# Mutating a nanobody against a bacterial carbonic anhydrase

The binder covered a patch of a bacterial carbonic anhydrase where neighbouring strands meet loops, a surface mixing hydrophobic, polar and charged side chains. Every structure and binding change described here was computed, and none was measured.

Target: MMLSCTNSVRALRGALLSSLLLAANAYAADDAHWGYDQTVSPEHWGELPGDAICAQGVAQSPIALVTAGAAHPQLEVPRFHYATSRVRMLNTGHTVQFTYDNGSTVRVGGNEYKLAQFHFHTPSEHTKDGVEYPLELHLVHTDANGTPALVVGVLIEEGAVNAALFTAFRHLPRHMGEESSPAGALINASALLPHDKAFFQYAGSLTTPPCTQGLQWYVLKQPIQMSDAQIAAFERLPHLNPNNRPLQPLNGRTVSVHSGR

Starting nanobody: QVQLQESGGGLVQAGGSLRLSCAASGIISSSTVTAWYRQTPGKQRERIAIIYIDGGTEYVDSVKGRFTISRDDAKNTMYLQMNSLIPEDTAVYYCNLKQITWLGLEEFWGRGTQVTVSS

The predicted pose of the binder on its target:
């Protein structure tokens, strides 16, 4: 028997006193515990209530991206329209997440998706032609209903200092639930995209519980760079290394490659 | 909606102790960050103690060693034990609770309780 211990029950004792507050519209009482280590590691995620698709889903992410044999269909090219945002970091216990200011979008064909946040995994979640990278960045976009719908993945290799992340990576929040918003720090997510916009595209999922399927993935082929020191700064965060989900079966899905043009 | 209610404030002589309590009600996540703030007239509200979700604590230097933040998850109550009080500790004390959402932190405040330390 898997003992998945969580502190999810602590909220319920106060609910009776708050019945006049329409608390029924806020569903935060019973978070199941999941993680990357030991009894809460990815092979156990499907055992959690509501998360069965993590084990049973056939269109899961991440995957091994293989250039040879990829399809080359006509595709709508993502058009990025990212404005500058304040740096607002949160240690979620599973990653460091940058909440993005409203007004930034990606358009794919007739559909517009709003950039809500970006976050990191170490090592990378996707592999490209057999290569695992030190980090992977996920730019998470929502549909008109505010539901995650499209993720842009960016692979990160060791190299030059990443100027766009310089200030942020010197102030990474270390505690679960810790926020960090360095005074005057700004970032534009356009600076986190490689110059070459060639991409892999496939239908996948969230890479964490609840592992929801139906997401459109765009993984840019060209990595961006971070210095040794920047990579190490993330890798040394307590309990966040590793935070990559294992590769999932392709299960006959089409992976497409496009020049980005 | 989460609601927070402080209690335990009042008048105390220098050198004395008080224990502040903050009861939380409503639908509360299992993973919360809890803190105590204080505010004197004419100054901005200052965070003086925090417990992160992982149990790590931090204090401002002016209270370190004298104040202890704690929480009782079963009762949805957080505490500030204040020992060796000095007149400079006179302030309105506020409890603060934050919970993680997929987009960031959602923040809630108590109404505050007055602590007055007489010399």
């Amino acid at each position: 028997m898997m003992l998945s211990c969580t502190n999810s029950v602590r909220a319920l004792r106060g609910a009776l006193l708050s019945s006049l507050l329409l608390a029924a519209n806020a569903y935060a009482a019973d978070d199941a515990h999941w993680g990357y280590d030991q009894t809460v590691s990815p092979e156990h995620w499907g055992e959690l209530p509501g998360d069965a698709i993590c084990a049973q889903g056939v269109a899961q992410s991440p995957i091994a991206l293989v250039t040879a044999g990829a399809a080359h269909p006509q595709l709508e090219v993502p058009r990025f329209h990212y404005a500058t945002s304040r740096v607002r970091m949160l240690n979620t216990g599973h990653t460091v997440q940058f909440t993005y200011d409203n007004g930034s979008t990606v358009r794919v064909g007739g559909n517009e998706y709003k950039l809500a946040q970006f976050h990191f995994h170490t090592p990378s979640e996707h592999t490209k032609d057999g290569v695992e990278y030190p980090l992977e960045l996920h730019l998470v976009h929502t549909d008109a209903n505010g539901t995650p719908a499209l993720v842009v993945g960016v692979l990160i290799e060791e190299g030059a200092v990443n100027a766009a992340l310089f200030t942020a990576f010197r102030h990474l929040p270390r505690h679960m639930g810790e926020e960090s918003s360095p005074a005057g720090a700004l970032i534009n997510a356009s600076a986190l995209l490689p110059h070459d916009k060639a991409f892999f595209q496939y239908a996948g999922s969230l890479t964490t519980p609840p592992c929801t399927q139906g997401l459109q993935w765009y993984v840019l082929k060209q990595p961006i760079q971070m210095s040794d020191a920047q990579i190490a700064a993330f890798e040394r965060l307590p309990h966040l290394n590793p935070n990559n989900r294992p590769l999932q079966p392709l299960n006959g899905r089409t992976v497409s490659v496009h020049s980005g043009r | 909606q989460v609601q927070l209610q402080e209690s335990g404030g009042g008048l105390v002589q220098a050198g004395g102790s008080l224990r502040l309590s903050c009861a939380a009600s409503g639908i509360i996540s299992s993973s919360t960050v809890t803190a105590w703030y204080r505010q004197t007239p004419g100054k901005q509200r200052e965070r003086i103690a925090i417990i992160y979700i992982d149990g790590g604590t931090e204090y401002v230097d002016s209270v370190k060693g004298r104040f202890t933040i704690s929480r009782d998850d079963a009762k949805n109550t957080m505490y500030l034990q204040m020992n060796s009080l000095i007149p400079e500790d006179t302030a309105v004390y506020y409890c603060n609770l934050k919970q993680i959402t997929w987009l960031g932190l959602e923040e809630f405040w108590g109404r505050g309780t007055q602590v007055t330390v007489s010399s």

Residues are numbered sequentially along each chain, not by an antibody scheme. The nanobody's CDR2 lay against target residues H175 to E178, and CDR3 reached across the strands carrying L90, Q97 and A116. Each round mutated the best design so far, called the reference.

Round 1. D54->W replaced a CDR2 aspartate that hydrogen-bonded to and packed against target H175. Carrying it, the binder was predicted to bind far worse than the reference. No reliable pose emerged, perhaps because the bulky indole could not stand in for a small hydrogen-bond acceptor.

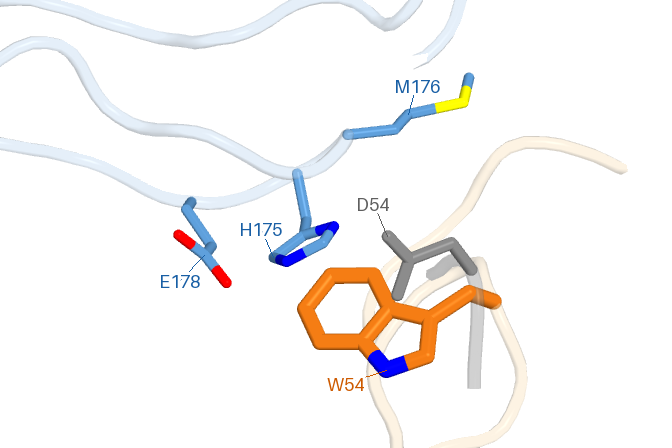
D54->W near H175, M176 and E178, with the old side chain gray, the new one orange and target residues blue. Each close-up shows one of several predicted models, with close polar atoms joined by dashes; the text goes by what most predictions agree on, which may be fewer bonds.

Round 2. Y52->R and G56->L changed a tyrosine resting on target H175 and E178, and a glycine grazing H175. The variant was modelled to engage the target far less strongly than the reference. It found no dependable placement; lost aromatic packing or crowding at position 56 could have been responsible.

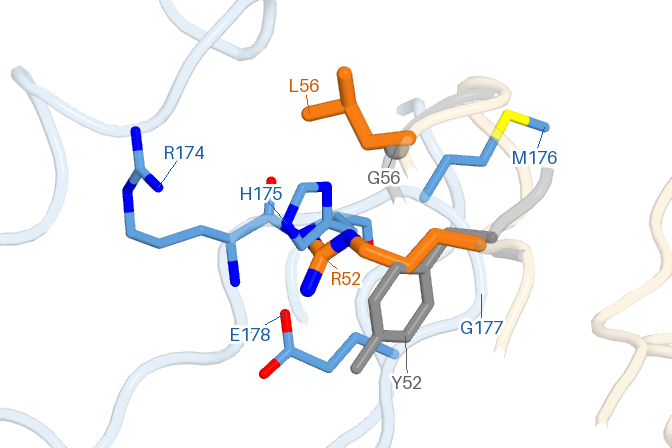
Y52->R and G56->L overlaid on the earlier pose, near H175 to E178.

Round 3. G104->Y added a ring to CDR3 where glycine had brushed target L90, Q97 and T99. With this mutation, the binder was expected to bind better, and it became the reference. The tyrosine only skimmed L90, but the pose shifted: binder I53 packed on G177, D54 hydrogen-bonded to the M176 backbone, and L103 reached Q117. The gain probably came from that repositioning.

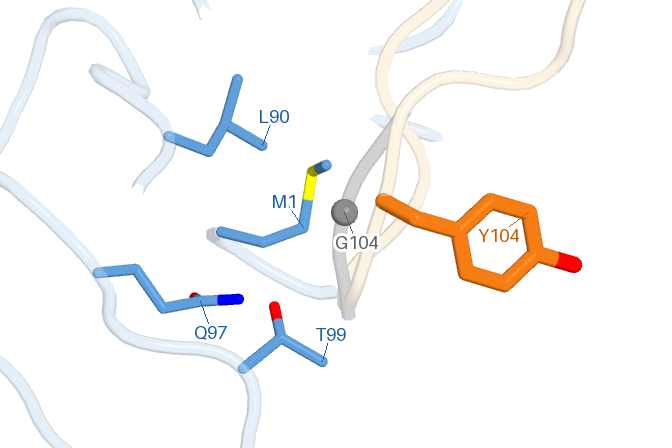
G104->Y beside L90, Q97 and T99.

Round 4. G56->N altered the CDR2 glycine at the edge of target H175. The computed outcome was a greatly destabilized complex. No trustworthy pose remained. As with leucine earlier, a side chain may have crowded the loop or disfavored a backbone shape that glycine allows.

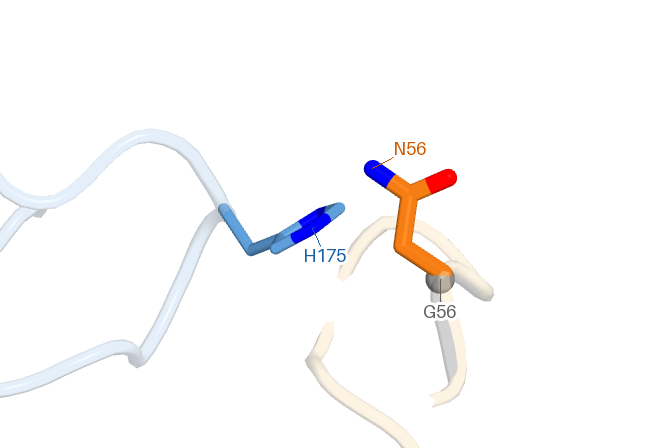
G56->N overlaid on the earlier pose, next to H175.

Round 5. T32->Y in CDR1 and T101->I in CDR3 replaced threonines with no lasting target contact. The variant's predicted affinity came out far behind the reference. Its placement was uncertain, and no lost contact explained why.

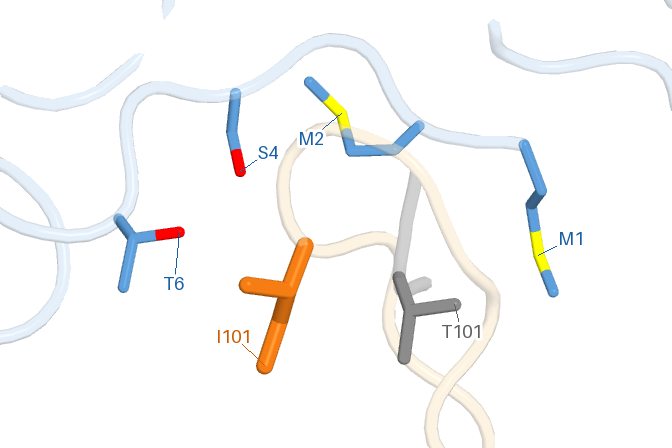
T101->I near target M1, M2, S4 and T6.

Round 6. S31->D changed a serine lightly touching target A29 and D30, while Y104->G removed the tyrosine skimming L90. After both, the modelled affinity was lower. Binder D31 hydrogen-bonded to H33 and packed on H33 and M176, and G104 again brushed L90, Q97 and T99. In the shifted pose, I100 gained M176 while L103 lost Q117. The new contacts may not have repaid undoing round 3.

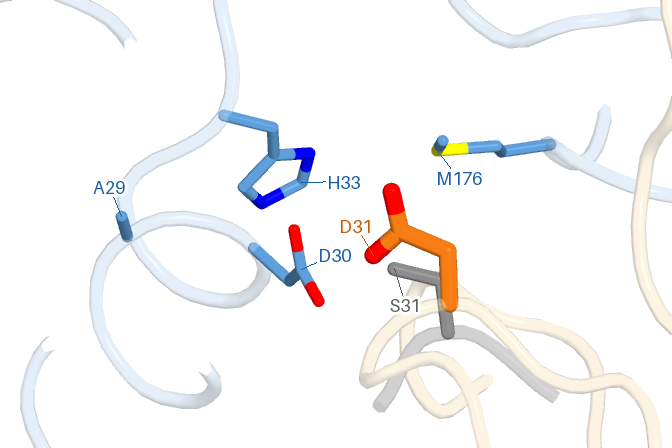
S31->D among A29, D30, H33 and M176.

Round 7. T101->I was tried alone, at a position without a steady target partner. Carrying it, the binder was predicted to bind far worse. No convincing pose appeared, so this mutation could account for round 5 by itself. The contacts offered no reason.

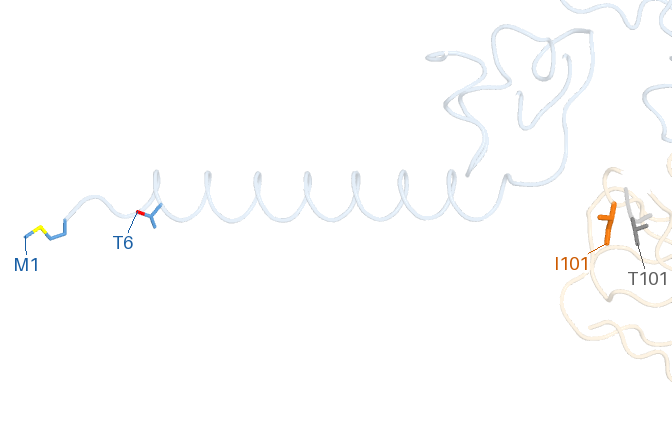
T101->I near target M1 and T6.

Round 8. G26->R changed a CDR1 glycine lacking stable contacts, and L103->F changed a leucine that lay against target T99, A116 and Q117, its backbone hydrogen-bonded to T99. The variant was computed to engage far less strongly. It could not be placed reliably. Phenylalanine may have been too large for the leucine's seat, though the arginine could have contributed.

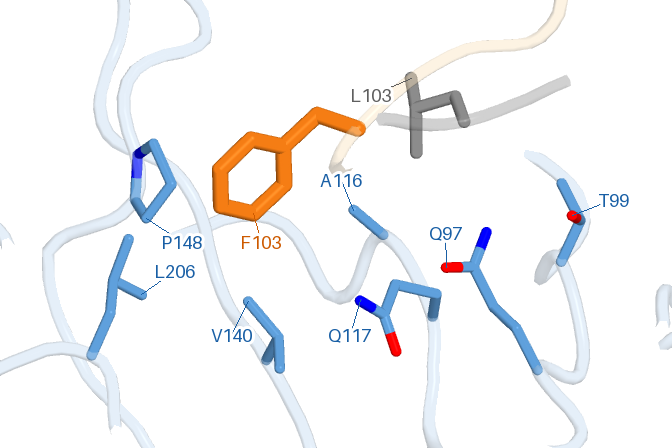
L103->F near Q97, T99, A116 and Q117.

Round 9. Y52->N removed the ring on target H175 and E178, and I100->V shortened a side chain touching T92. With both made, the binder was expected to bind far worse. The pose was unresolved. Both mutations removed packing surface, a plausible cost that could not be divided between them.

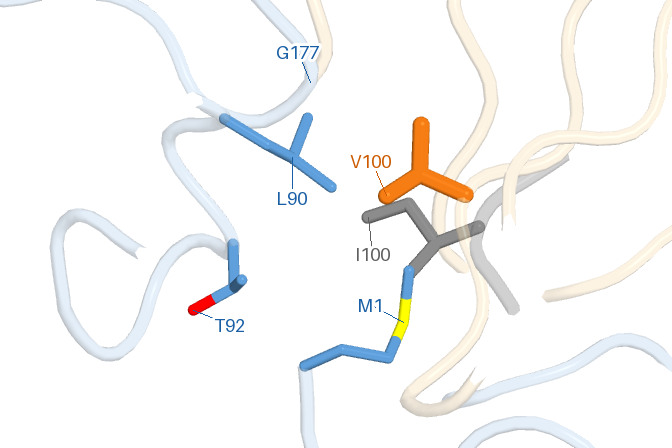
I100->V overlaid on the earlier pose, near L90, T92 and G177.

Round 10. T34->N replaced a CDR1 threonine that made no consistent target contact. The predicted result was a much less stable complex. No credible pose was found, and the cause may have lain within the nanobody's own fold.

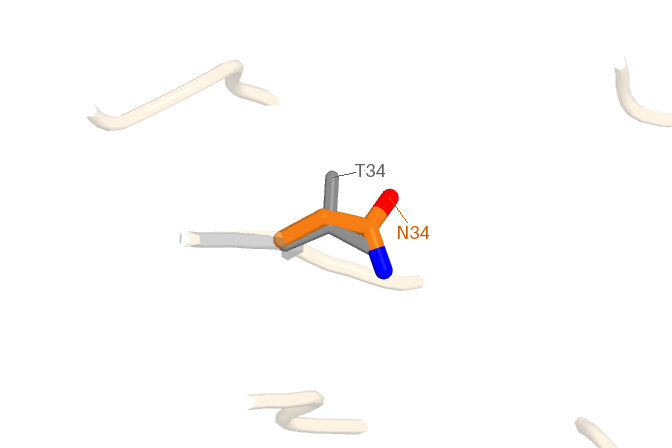
T34->N overlaid on the earlier pose, with no target residue close enough to draw.

Round 11. T101->R changed the non-contacting CDR3 threonine, and W102->F shrank a tryptophan that packed on target A116 and T142, its backbone hydrogen-bonded to Q97. The modelled affinity fell behind the reference. R101 found no steady partner, and F102 settled on P148 and L206 instead. Binder I53 and D54 lost their hydrogen bonds to the M176 backbone, and I53 left G177. The smaller ring may have let the binder slide, though its effect was not isolated.

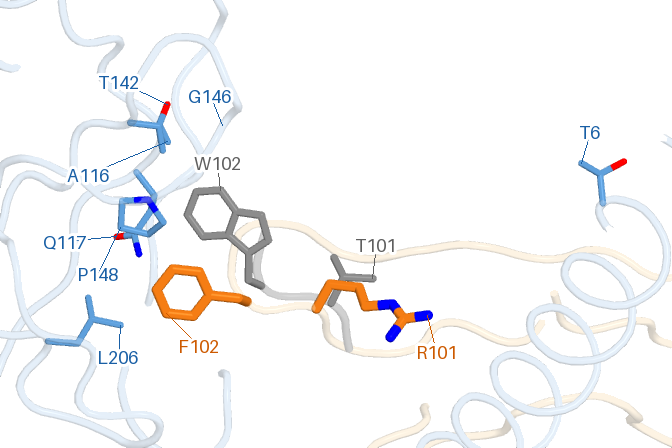
W102->F and T101->R, with target residues including A116, T142, P148 and L206.

Round 12. Y52->V replaced the tyrosine lying on target H175 and E178, and T101->S trimmed a threonine with no regular contact. Afterwards, the computed affinity was far lower. There was no dependable pose, as with every replacement of Y52. That suggested the ring mattered, although it was never mutated alone.

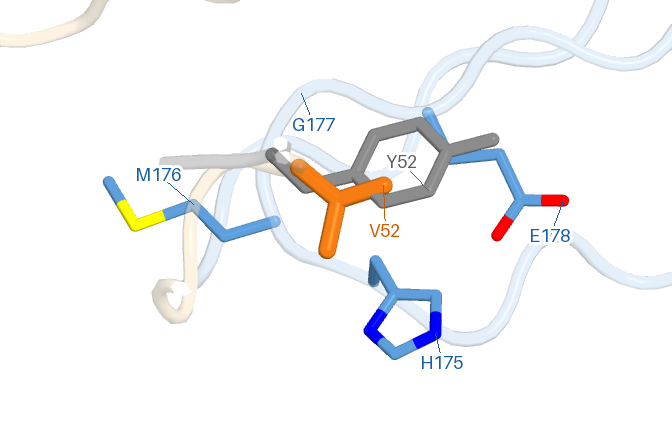
Y52->V overlaid on the earlier pose, near H175 to E178.

Round 13. T101->K put lysine at the non-contacting position, and Y104->G removed the tyrosine grazing target L90. Carrying both, the binder was predicted to bind far better and became the reference. K101 made no steady contact, G104 brushed L90, Q97 and T99, and the shifted pose cost L103 its backbone hydrogen bond to T99. This design differed from the start only by T101->K, so the lysine accounted for its advantage over the start, though contacts did not explain how.

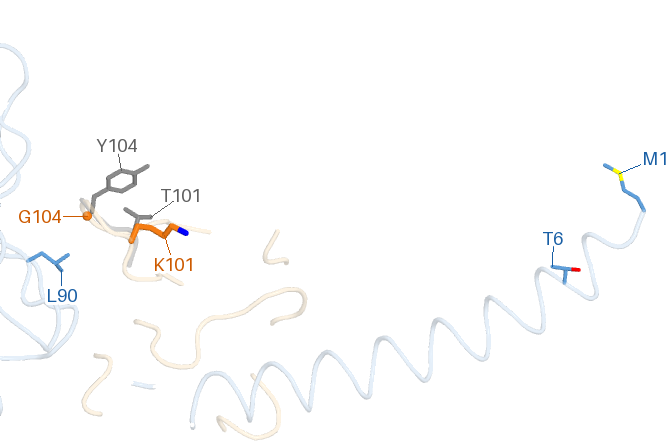
Y104->G and T101->K near target M1, T6 and L90.

Round 14. T32->Y changed a CDR1 threonine without lasting contacts, and L105->V shortened a leucine packed on target L90 and E179. The variant was modelled to engage more strongly and became the reference. The pose shifted, V105 kept both partners, and Y32 found no steady one. A subtle change in fit was possible, but neither mutation could be credited separately.

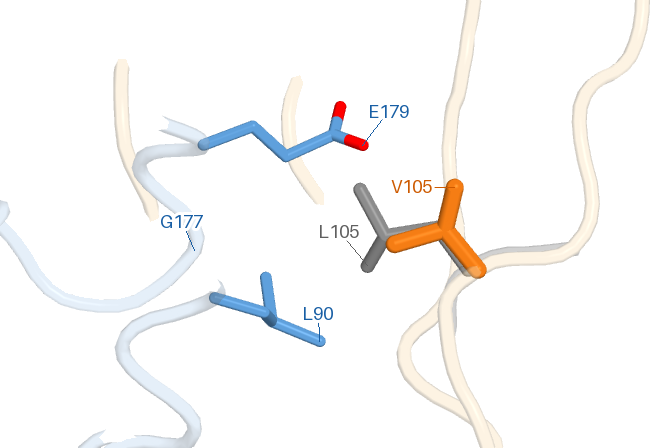
L105->V beside L90, G177 and E179.

The best design overall came from round 14, carrying T32->Y, T101->K and L105->V, with glycine restored at 104. It was predicted to bind far better than the start, with a confidently modelled interface.

Final nanobody: QVQLQESGGGLVQAGGSLRLSCAASGIISSSYVTAWYRQTPGKQRERIAIIYIDGGTEYVDSVKGRFTISRDDAKNTMYLQMNSLIPEDTAVYYCNLKQIKWLGVEEFWGRGTQVTVSS

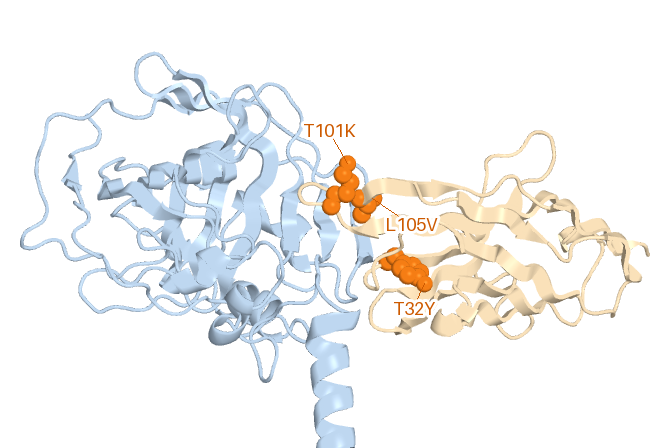
The whole final complex, with the target pale blue, the binder pale orange and side chains differing from the start as orange spheres.

Against this target, the predictions favored a binder that held both the H175 to E179 stretch and the neighbouring strands. In CDR2, that meant aromatic Y52 on H175 and E178, I53 pairing backbones with M176, and small, polar D54 hydrogen-bonding to H175 and the M176 backbone. In CDR1, V33 rested on G177 and S30 hydrogen-bonded to H33. Binder E58 sat near the like-charged E178, an untested possible liability.

In CDR3, the favored design had positive K98 opposite E179, a large W102 ring over A116, T142 and P148, and aliphatic side chains elsewhere: I100 on T92, L103 on T99, A116 and Q117, and V105 on L90 and E179. The backbones of W102 and G104 hydrogen-bonded to Q97. Lysine was preferred at 101 despite having no steady partner.

The predictions argued against tryptophan at 54, isoleucine at 101 and asparagine at 34 or 56. More tentatively, since those mutations came in pairs, they argued against replacing Y52, shrinking I100 or W102, or enlarging L103.